The target is an Arm DNA-binding domain-containing protein from Pseudomonadota.

Target sequence: MLNDAKLRGAKPRDKAYKLTDSHRLYLEVKPSGGKLWRWNYSYDGKQKSMNFGIYPMVSLLDARTKRDEAYAVLC

Starting antibody Fv, numbered sequentially along each chain: VH: DVQLVESGGGLVQPGGSRKLSCSASGFIFSYSSMHWVRQAPEKGLEWVAYISSTGGRTYYADTVKGRFTISRDDPKNTLFLQMTSLRSEDTAMYYCVRLSLVDILGRAAFWGQGTTLTVSS VL: DIVMTQATSSVPVTPGESVSISCRSSKSLLDFDGDSSLYWFLQRPGQSPQLLIYRASNRHSGVPDRFSGSGSGTAFTLTISRLEAEDVGVYYCMQKDEYSVTFGAGTKLELK

A model of the two together, with the target as the first chain:
């Protein structure tokens, strides 16, 4: 769903917001301009989230790889 | 059960080369990032190298950068460490290590038994 | 680079006592969620390291409750209550970032 153009073009807003990719991966855009990779998952009946680092140091491909690794561990 | 089995160590002369292997089982190797960690005799643990699950990212400790290459063969469930320009300081037990991104399940780290490299004249 | 410091290299111990091992990092290990990416390992004589504590305070599966981790940011402690003879060995702290890790120098527990 995401591509590099959308990631580079995302501008900060007054509140943090999300740019959603597939399989519960998203980029959180902070008001400060920071862009954080986050992944939502369920464990023991509860919704949880973890972070995969900061864009662009962690690329879209890197973040999708980390998601797939994390999913494999949960399964 | 997760198993990591290192091999390929032994005696090597300074300036020589050696390739270490790590055979993996009990988890989906192609989805796992992997590390090498070494321990010199009677010394502490030293991280050596990282490779991503896809092989597209590799990182090295400064002490080995330019001399060591981490690689993987996913169809064979095997991790490698190619070492060149070996020095006496490279003498150590070398461990293959899996560090998971998802540590909430209490399965964050698995170590092999190690393989010993001795670099000596 | 992050430096992990274990100031004490060796601690003589007696079974039944409580022992604390310290670890400091040169930079904060706090992530955006307030967790610290700090890990504790035990290496028993002749064995490879085994994980005890992840994310500063969470016990790895199968680790007895006499092991507890505490601390946040730059200062961390591993506490072993009611120490058993099998708990001797070298304890390492480790930080983990996205790609690399750094170990402390280790703290050896040995029987008096």
């Amino acid at each position: 769903m995401l591509n590099d153009a959308k990631l580079r073009g995302a501008k900060p807003r007054d509140k943090a917001y999300k740019l959603t990719d597939s399989h519960r991966l998203y980029l959180e855009v902070k008001p400060s301009g920071g862009k954080l990779w986050r992944w939502n998952y369920s464990y023991d009946g509860k919704q949880k989230s973890m972070n995969f680092g900061i864009y662009p140091m962690v690329s879209l491909l890197d973040a999708r790889t980390k998601r797939d690794e994390a999913y494999a561990v949960l399964c | 059960d997760v198993q990591l089995v290192e091999s390929g160590g032994g005696l090597v002369q300074p300036g020589g080369s050696r390739k270490l292997s790590c055979s993996a089982s009990g988890f989906i190797f192609s989805y796992s990032s992997m590390h090498w960690v070494r321990q010199a005799p009677e010394k502490g643990l030293e991280w050596v190298a990282y490779i991503s699950s896809t092989g597209g990212r590799t990182y090295y400790a400064d002490t080995v950068k330019g001399r060591f290459t981490i690689s993987r063969d996913d169809p064979k469930n095997t991790l490698f460490l190619q070492m060149t320009s070996l020095r006496s300081e490279d003498t150590a037990m070398y461990y293959c290590v899996r560090l998971s991104l998802v540590d909430i399940l209490g399965r964050a780290a698995f170590w092999g038994q190690g393989t010993t490299l001795t670099v000596s004249s | 680079d992050i430096v992990m410091t274990q100031a004490t290299s060796s601690v003589p111990v007696t079974p039944g006592e409580s022992v604390s091992i310290s670890c400091r990092s040169s930079k904060s290990l706090l992530d955006f969620d307030g967790d610290s990416s700090l890990y504790w390992f035990l290496q028993r004589p002749g064995q490879s390291p085994q994980l005890l504590i992840y994310r500063a305070s969470n016990r790895h599966s199968g680790v007895p409750d006499r092991f507890s981790g505490s601390g946040s940011g730059t200062a961390f402690t591993l506490t072993i209550s009611r120490l058993e003879a099998e708990d001797v060995g070298v304890y390492y702290c480790m930080q983990k970032d996205e790609y690399s890790v750094t170990f402390g120098a280790g703290t050896k527990l040995e029987l008096k």

All structures and binding effects here are computed estimates, untested by experiment.

We begin with two replacements: heavy-chain tyrosine 31 to lysine and light-chain phenylalanine 32 to tyrosine. The old tyrosine rests on the target's Ala72, the phenylalanine on its Leu36 and Ile54. The pair is expected to raise affinity and becomes the current lead. Both new residues keep the same partners, so these contacts don't explain the gain.

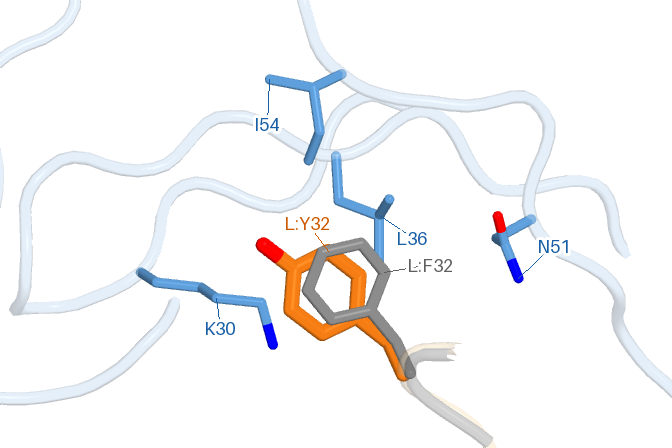
Light-chain phenylalanine 32 (gray, old) to tyrosine (orange, new), with target Lys30, Leu36, Asn51 and Ile54 (blue). Throughout, dashed lines are the polar contacts of just the one model drawn; the description keeps to bonds found in a majority of the models.

Round two takes heavy-chain isoleucine 28 to threonine and light-chain tyrosine 32 to serine. The isoleucine grazes target Ala72; the tyrosine lies against Leu36 and Ile54. This weakens predicted affinity, so the lead stands. Thr28 finds no steady partner and Ser32 only brushes the target, suggesting that lost nonpolar packing is the cost.

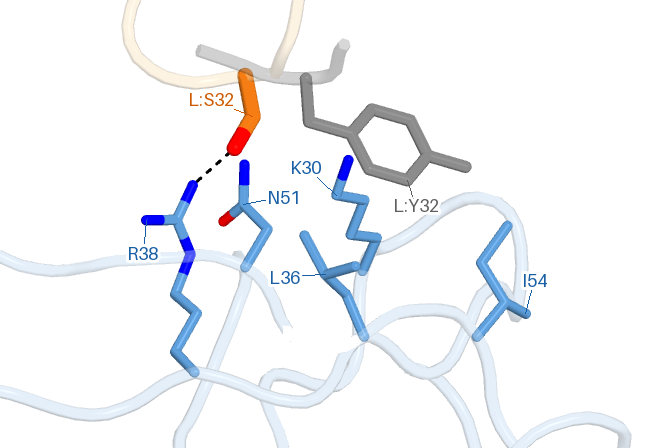
Light-chain tyrosine 32 to serine, with target Lys30, Leu36, Arg38, Asn51 and Ile54.

Next come heavy-chain serine 33 to histidine and leucine 101 to tyrosine. The serine skims target Glu69, while the leucine presses against Lys66 and Glu69. The computed result is a large loss in affinity, and we discard both. The variant can't be placed reliably on the target; perhaps one or both rings are too bulky here.

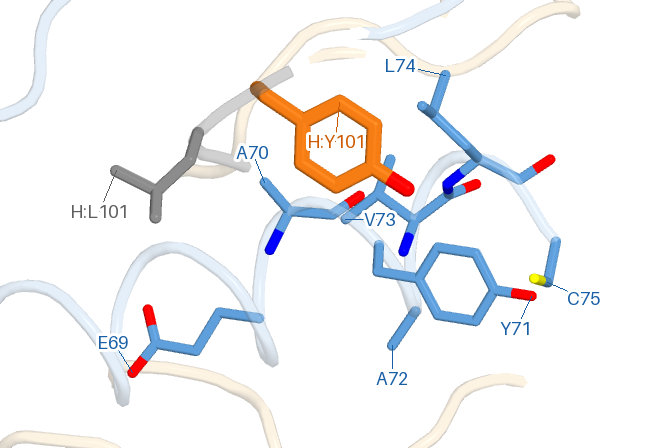
Heavy-chain leucine 101 to tyrosine, overlaid on the earlier design's pose, with target Glu69 through Cys75.

Round four changes heavy-chain leucine 105 to glutamate and light-chain glutamate 98 to aspartate. The leucine sits on target Tyr43; the glutamate loosely touches Lys66 and its surroundings. The models suggest a tighter binder than the current lead, and we keep both. Glu105 retains Tyr43 and adds a salt bridge to target Lys48, while Asp98 forms one with Lys66. Either charge pair could account for the gain.

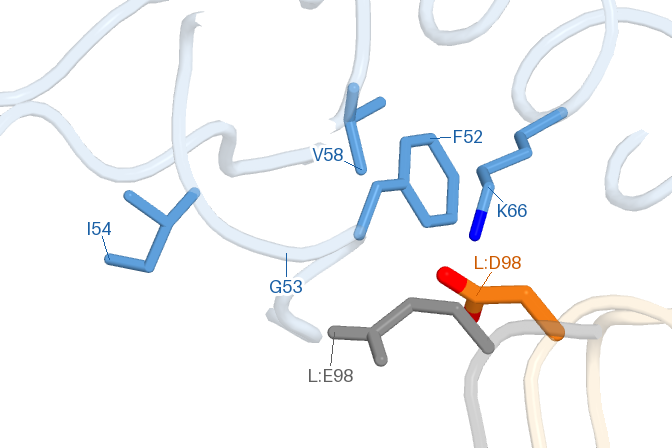
Light-chain glutamate 98 to aspartate, with target Phe52, Gly53, Ile54, Val58 and Lys66.

Now consider heavy-chain serine 52 to arginine, where the serine hardly reaches target Glu69. This replacement is expected to raise affinity, and it joins the lead. The long, positive arginine forms a salt bridge with target Asp62, and heavy-chain Ser33 and Thr54 gain hydrogen bonds to Glu69 and Thr65. It probably helps anchor the antibody along this acidic helix.

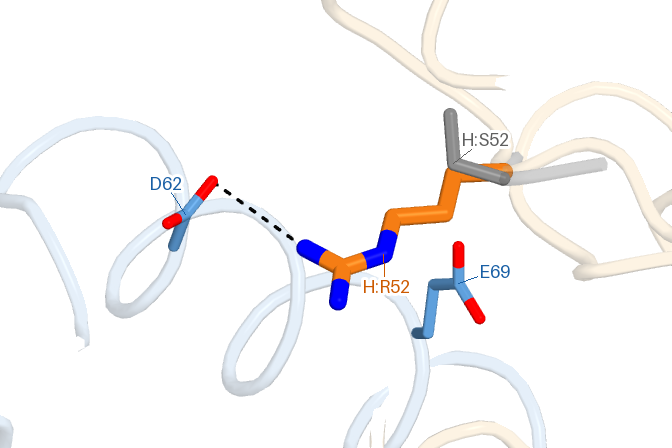
Heavy-chain serine 52 to arginine, with target Asp62 and Glu69.

Next door, we change heavy-chain serine 53 to valine. The serine nestles against target Glu69, hydrogen-bonding through both side chain and backbone. Predicted affinity weakens sharply, and the serine stays. Valine loses Glu69 and merely grazes Thr65. The target's carboxylate apparently needs a small hydrogen-bond donor here.

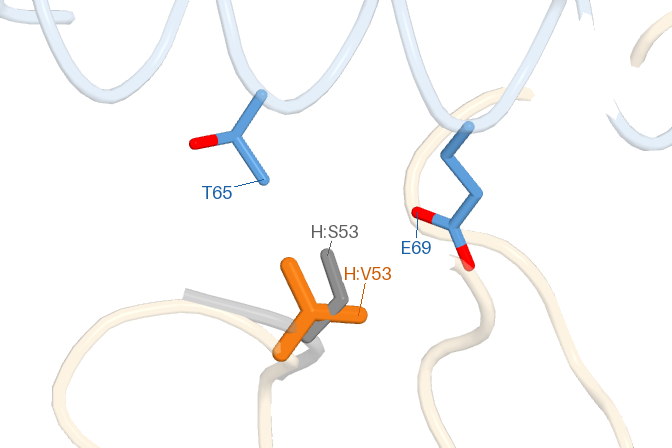
Heavy-chain serine 53 to valine, with target Thr65 and Glu69.

Round seven takes light-chain aspartate 98 to serine, at the salt bridge with target Lys66. The calculation gives a loss in affinity, so we retain aspartate. Serine still hydrogen-bonds to the lysine, but a neutral hydroxyl seems a poor substitute for a negative charge.

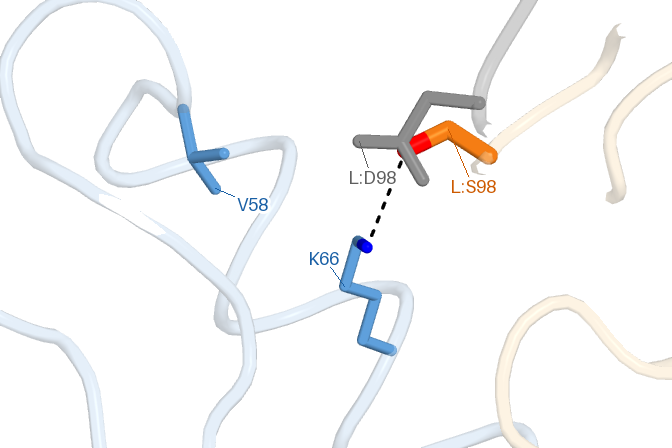
Light-chain aspartate 98 to serine, with target Val58 and Lys66.

Then we try heavy-chain leucine 101 to isoleucine and glutamate 105 to glycine. The leucine contacts target Lys66 and Glu69; the glutamate bridges to Lys48, hydrogen-bonds to Tyr41, and lies against Tyr43 and Leu74. The prediction is a looser binder, leaving the lead unchanged. Ile101 trades Glu69 for Phe52, and Gly105 offers only a backbone hydrogen bond to Tyr43. Losing the glutamate's interactions is a plausible cause, though the isoleucine may contribute.

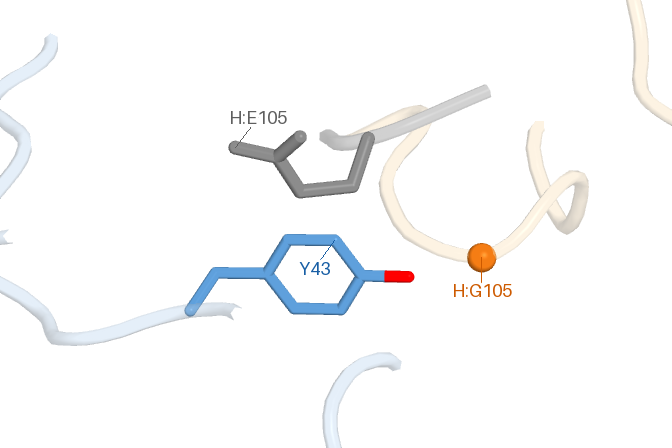
Heavy-chain glutamate 105 to glycine, with the old binder overlaid on the new pose, beside target Tyr43.

Round nine changes heavy-chain serine 100 to glutamate, where the serine lightly touches target Val73. This is expected to lower affinity, and we set it aside. The glutamate packs against Val73 but comes close to target Glu69, which loses its hydrogen bond with the heavy-chain Ser33 backbone. Repulsion between the carboxylates probably outweighs the added packing.

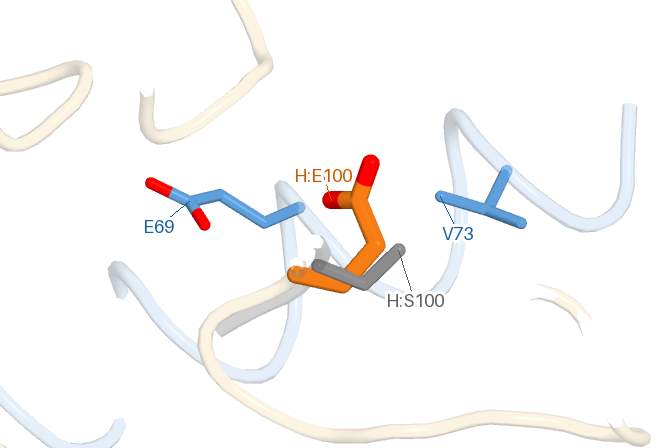
Heavy-chain serine 100 to glutamate, with target Glu69 and Val73.

Round ten reverses the opening pair: heavy-chain lysine 31 to tyrosine and light-chain tyrosine 32 to phenylalanine. In the current lead, the lysine touches target Ala72 and forms a salt bridge with Asp68; the tyrosine covers Leu36, Asn51, Gly53 and Ile54. The reversal greatly weakens predicted affinity and is dropped. Tyr31 keeps only Ala72, and Phe32 only Leu36 and Ile54, so either loss could matter.

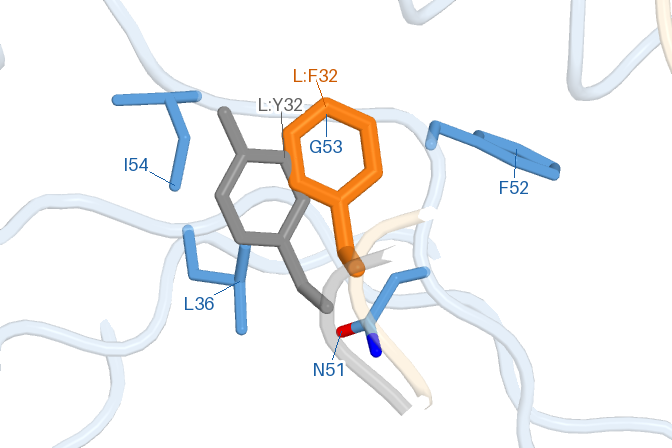
Light-chain tyrosine 32 to phenylalanine, with target Leu36 and Asn51 through Ile54.

Now take heavy-chain lysine 31 to tyrosine alone, with the lysine contacting target Asp68 and Ala72 as before. We compute a large loss in affinity and keep the lysine. Tyrosine still touches Ala72 but cannot form the salt bridge, which likely explains the drop. This replacement suffices for a large penalty, leaving the separate value of light-chain Tyr32 unresolved.

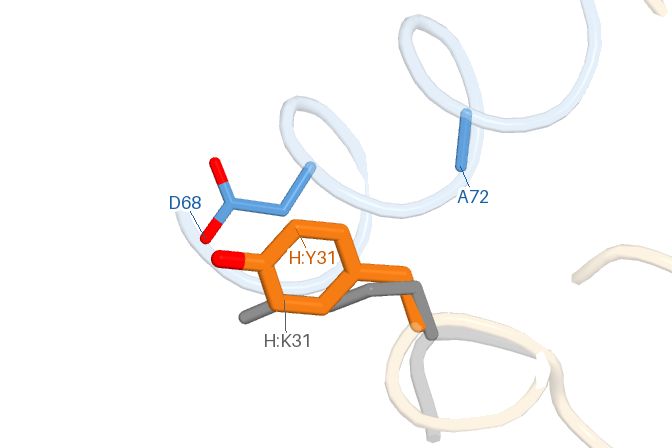
Heavy-chain lysine 31 to tyrosine, with target Asp68 and Ala72.

Round twelve pairs heavy-chain isoleucine 28 to tyrosine with light-chain aspartate 33 to glutamine. The isoleucine rests on target Ala72; the aspartate bridges to Arg38 and hydrogen-bonds to Asn51's side chain and backbone. The modelled variant binds more loosely, so neither carries forward. Tyr28 keeps Ala72, whereas Gln33 merely leans on Asn51. The missing charge and hydrogen bonds are the likelier cause, although this round can't separate the replacements.

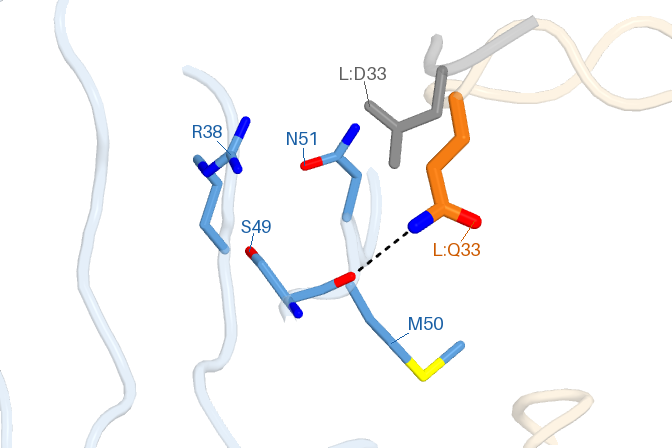
Light-chain aspartate 33 to glutamine, with target Arg38, Ser49, Met50 and Asn51.

We turn to heavy-chain arginine 57 to lysine, where the arginine forms a salt bridge with target Asp62. This is expected to leave affinity essentially intact, and the lead keeps arginine. Lysine makes the same bridge, suggesting that either positive side chain will do.

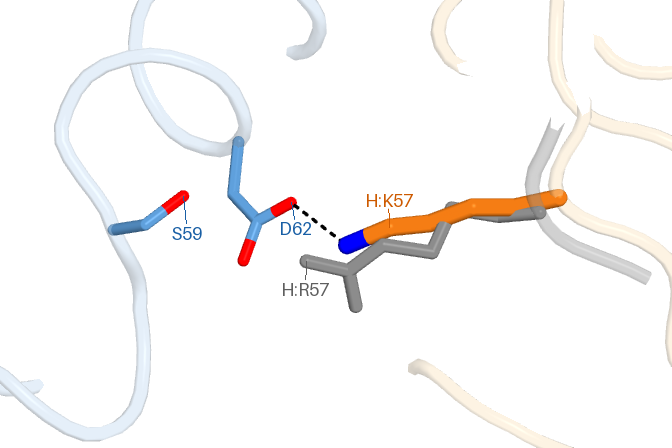
Heavy-chain arginine 57 to lysine, with target Ser59 and Asp62.

Round fourteen changes heavy-chain alanine 108 to glycine and alanine 109 to leucine. Neither alanine steadily touches the target. The pair improves predicted affinity and enters the lead. Gly108 just brushes target Val73, Leu109 has no lasting contact, and heavy-chain Arg107 moves from Val73 and Leu74 to Tyr43. These contacts don't readily explain the gain; a change in loop shape might.

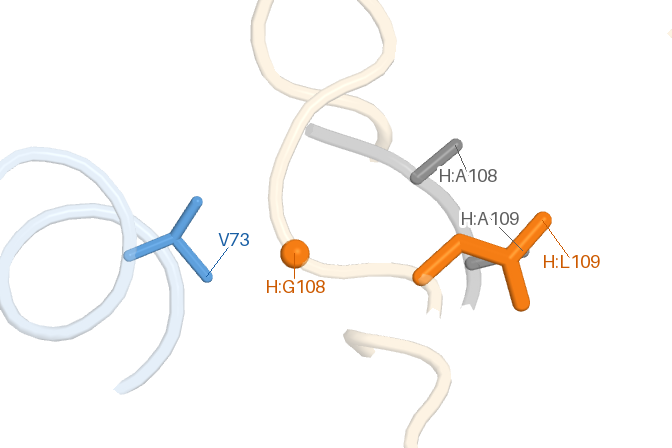
Heavy-chain alanine 108 to glycine and alanine 109 to leucine, with the old binder overlaid on the new pose, beside target Val73.

Round fifteen takes heavy-chain serine 53 to aspartate and isoleucine 104 to histidine. The serine hydrogen-bonds to target Glu69; the isoleucine sits among Tyr41, Met50, Ala70, Val73 and Leu74. The computed outcome is a large loss in affinity, and the lead stands. His104 keeps those neighbors and adds a hydrogen bond to the Ala70 backbone, while Asp53 loses Glu69, as valine did. That loss probably matters, though a polar ring in a hydrophobic patch may also hurt.

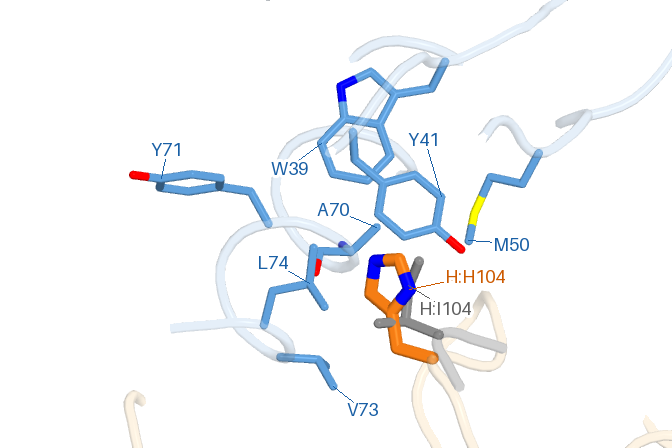
Heavy-chain isoleucine 104 to histidine, with target Trp39, Tyr41, Met50, Ala70, Tyr71, Val73 and Leu74.

The best design is therefore round fourteen's, predicted to bind far better than the start. It carries heavy-chain Lys31, Arg52, Glu105, Gly108 and Leu109, and light-chain Tyr32 and Asp98.

Its sequence is: VH: DVQLVESGGGLVQPGGSRKLSCSASGFIFSKSSMHWVRQAPEKGLEWVAYIRSTGGRTYYADTVKGRFTISRDDPKNTLFLQMTSLRSEDTAMYYCVRLSLVDIEGRGLFWGQGTTLTVSS VL: DIVMTQATSSVPVTPGESVSISCRSSKSLLDYDGDSSLYWFLQRPGQSPQLLIYRASNRHSGVPDRFSGSGSGTAFTLTISRLEAEDVGVYYCMQKDDYSVTFGAGTKLELK

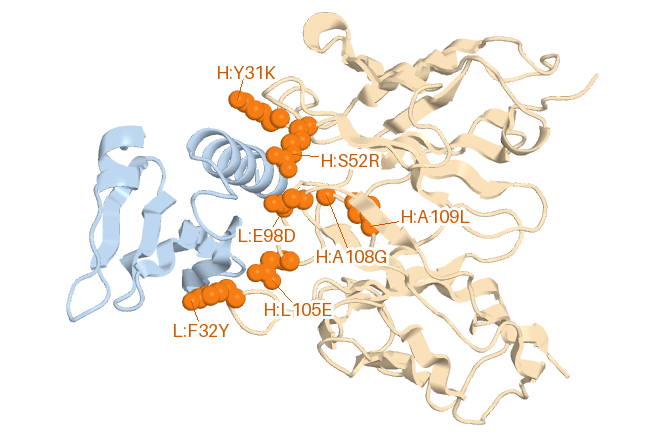
The final complex, with the target pale blue, the binder pale orange, and side chains that differ from the start as orange spheres.

So what does this target want? The predictions favor matched charges around a hydrophobic center. Along the target's acidic helix, they favor heavy-chain Lys31 for Asp68, Arg52 and either arginine or lysine at 57 for Asp62, and a small donor, Ser53, for Glu69. The target's Lys48, Arg38 and Lys66 are met by acids: heavy-chain Glu105 and light-chain Asp33 and Asp98, respectively.

Between these charges, the favored design sets heavy-chain Leu101 against the helix and the nonpolar Val102 and Ile104 around target Met50 and Ala70, while an aromatic ring at light-chain 32 covers Leu36 and Ile54. The models argue against giving up the salt bridges, placing acids near target Glu69, replacing heavy-chain Ser53 with valine, or putting rings at heavy-chain 33 and 101 together.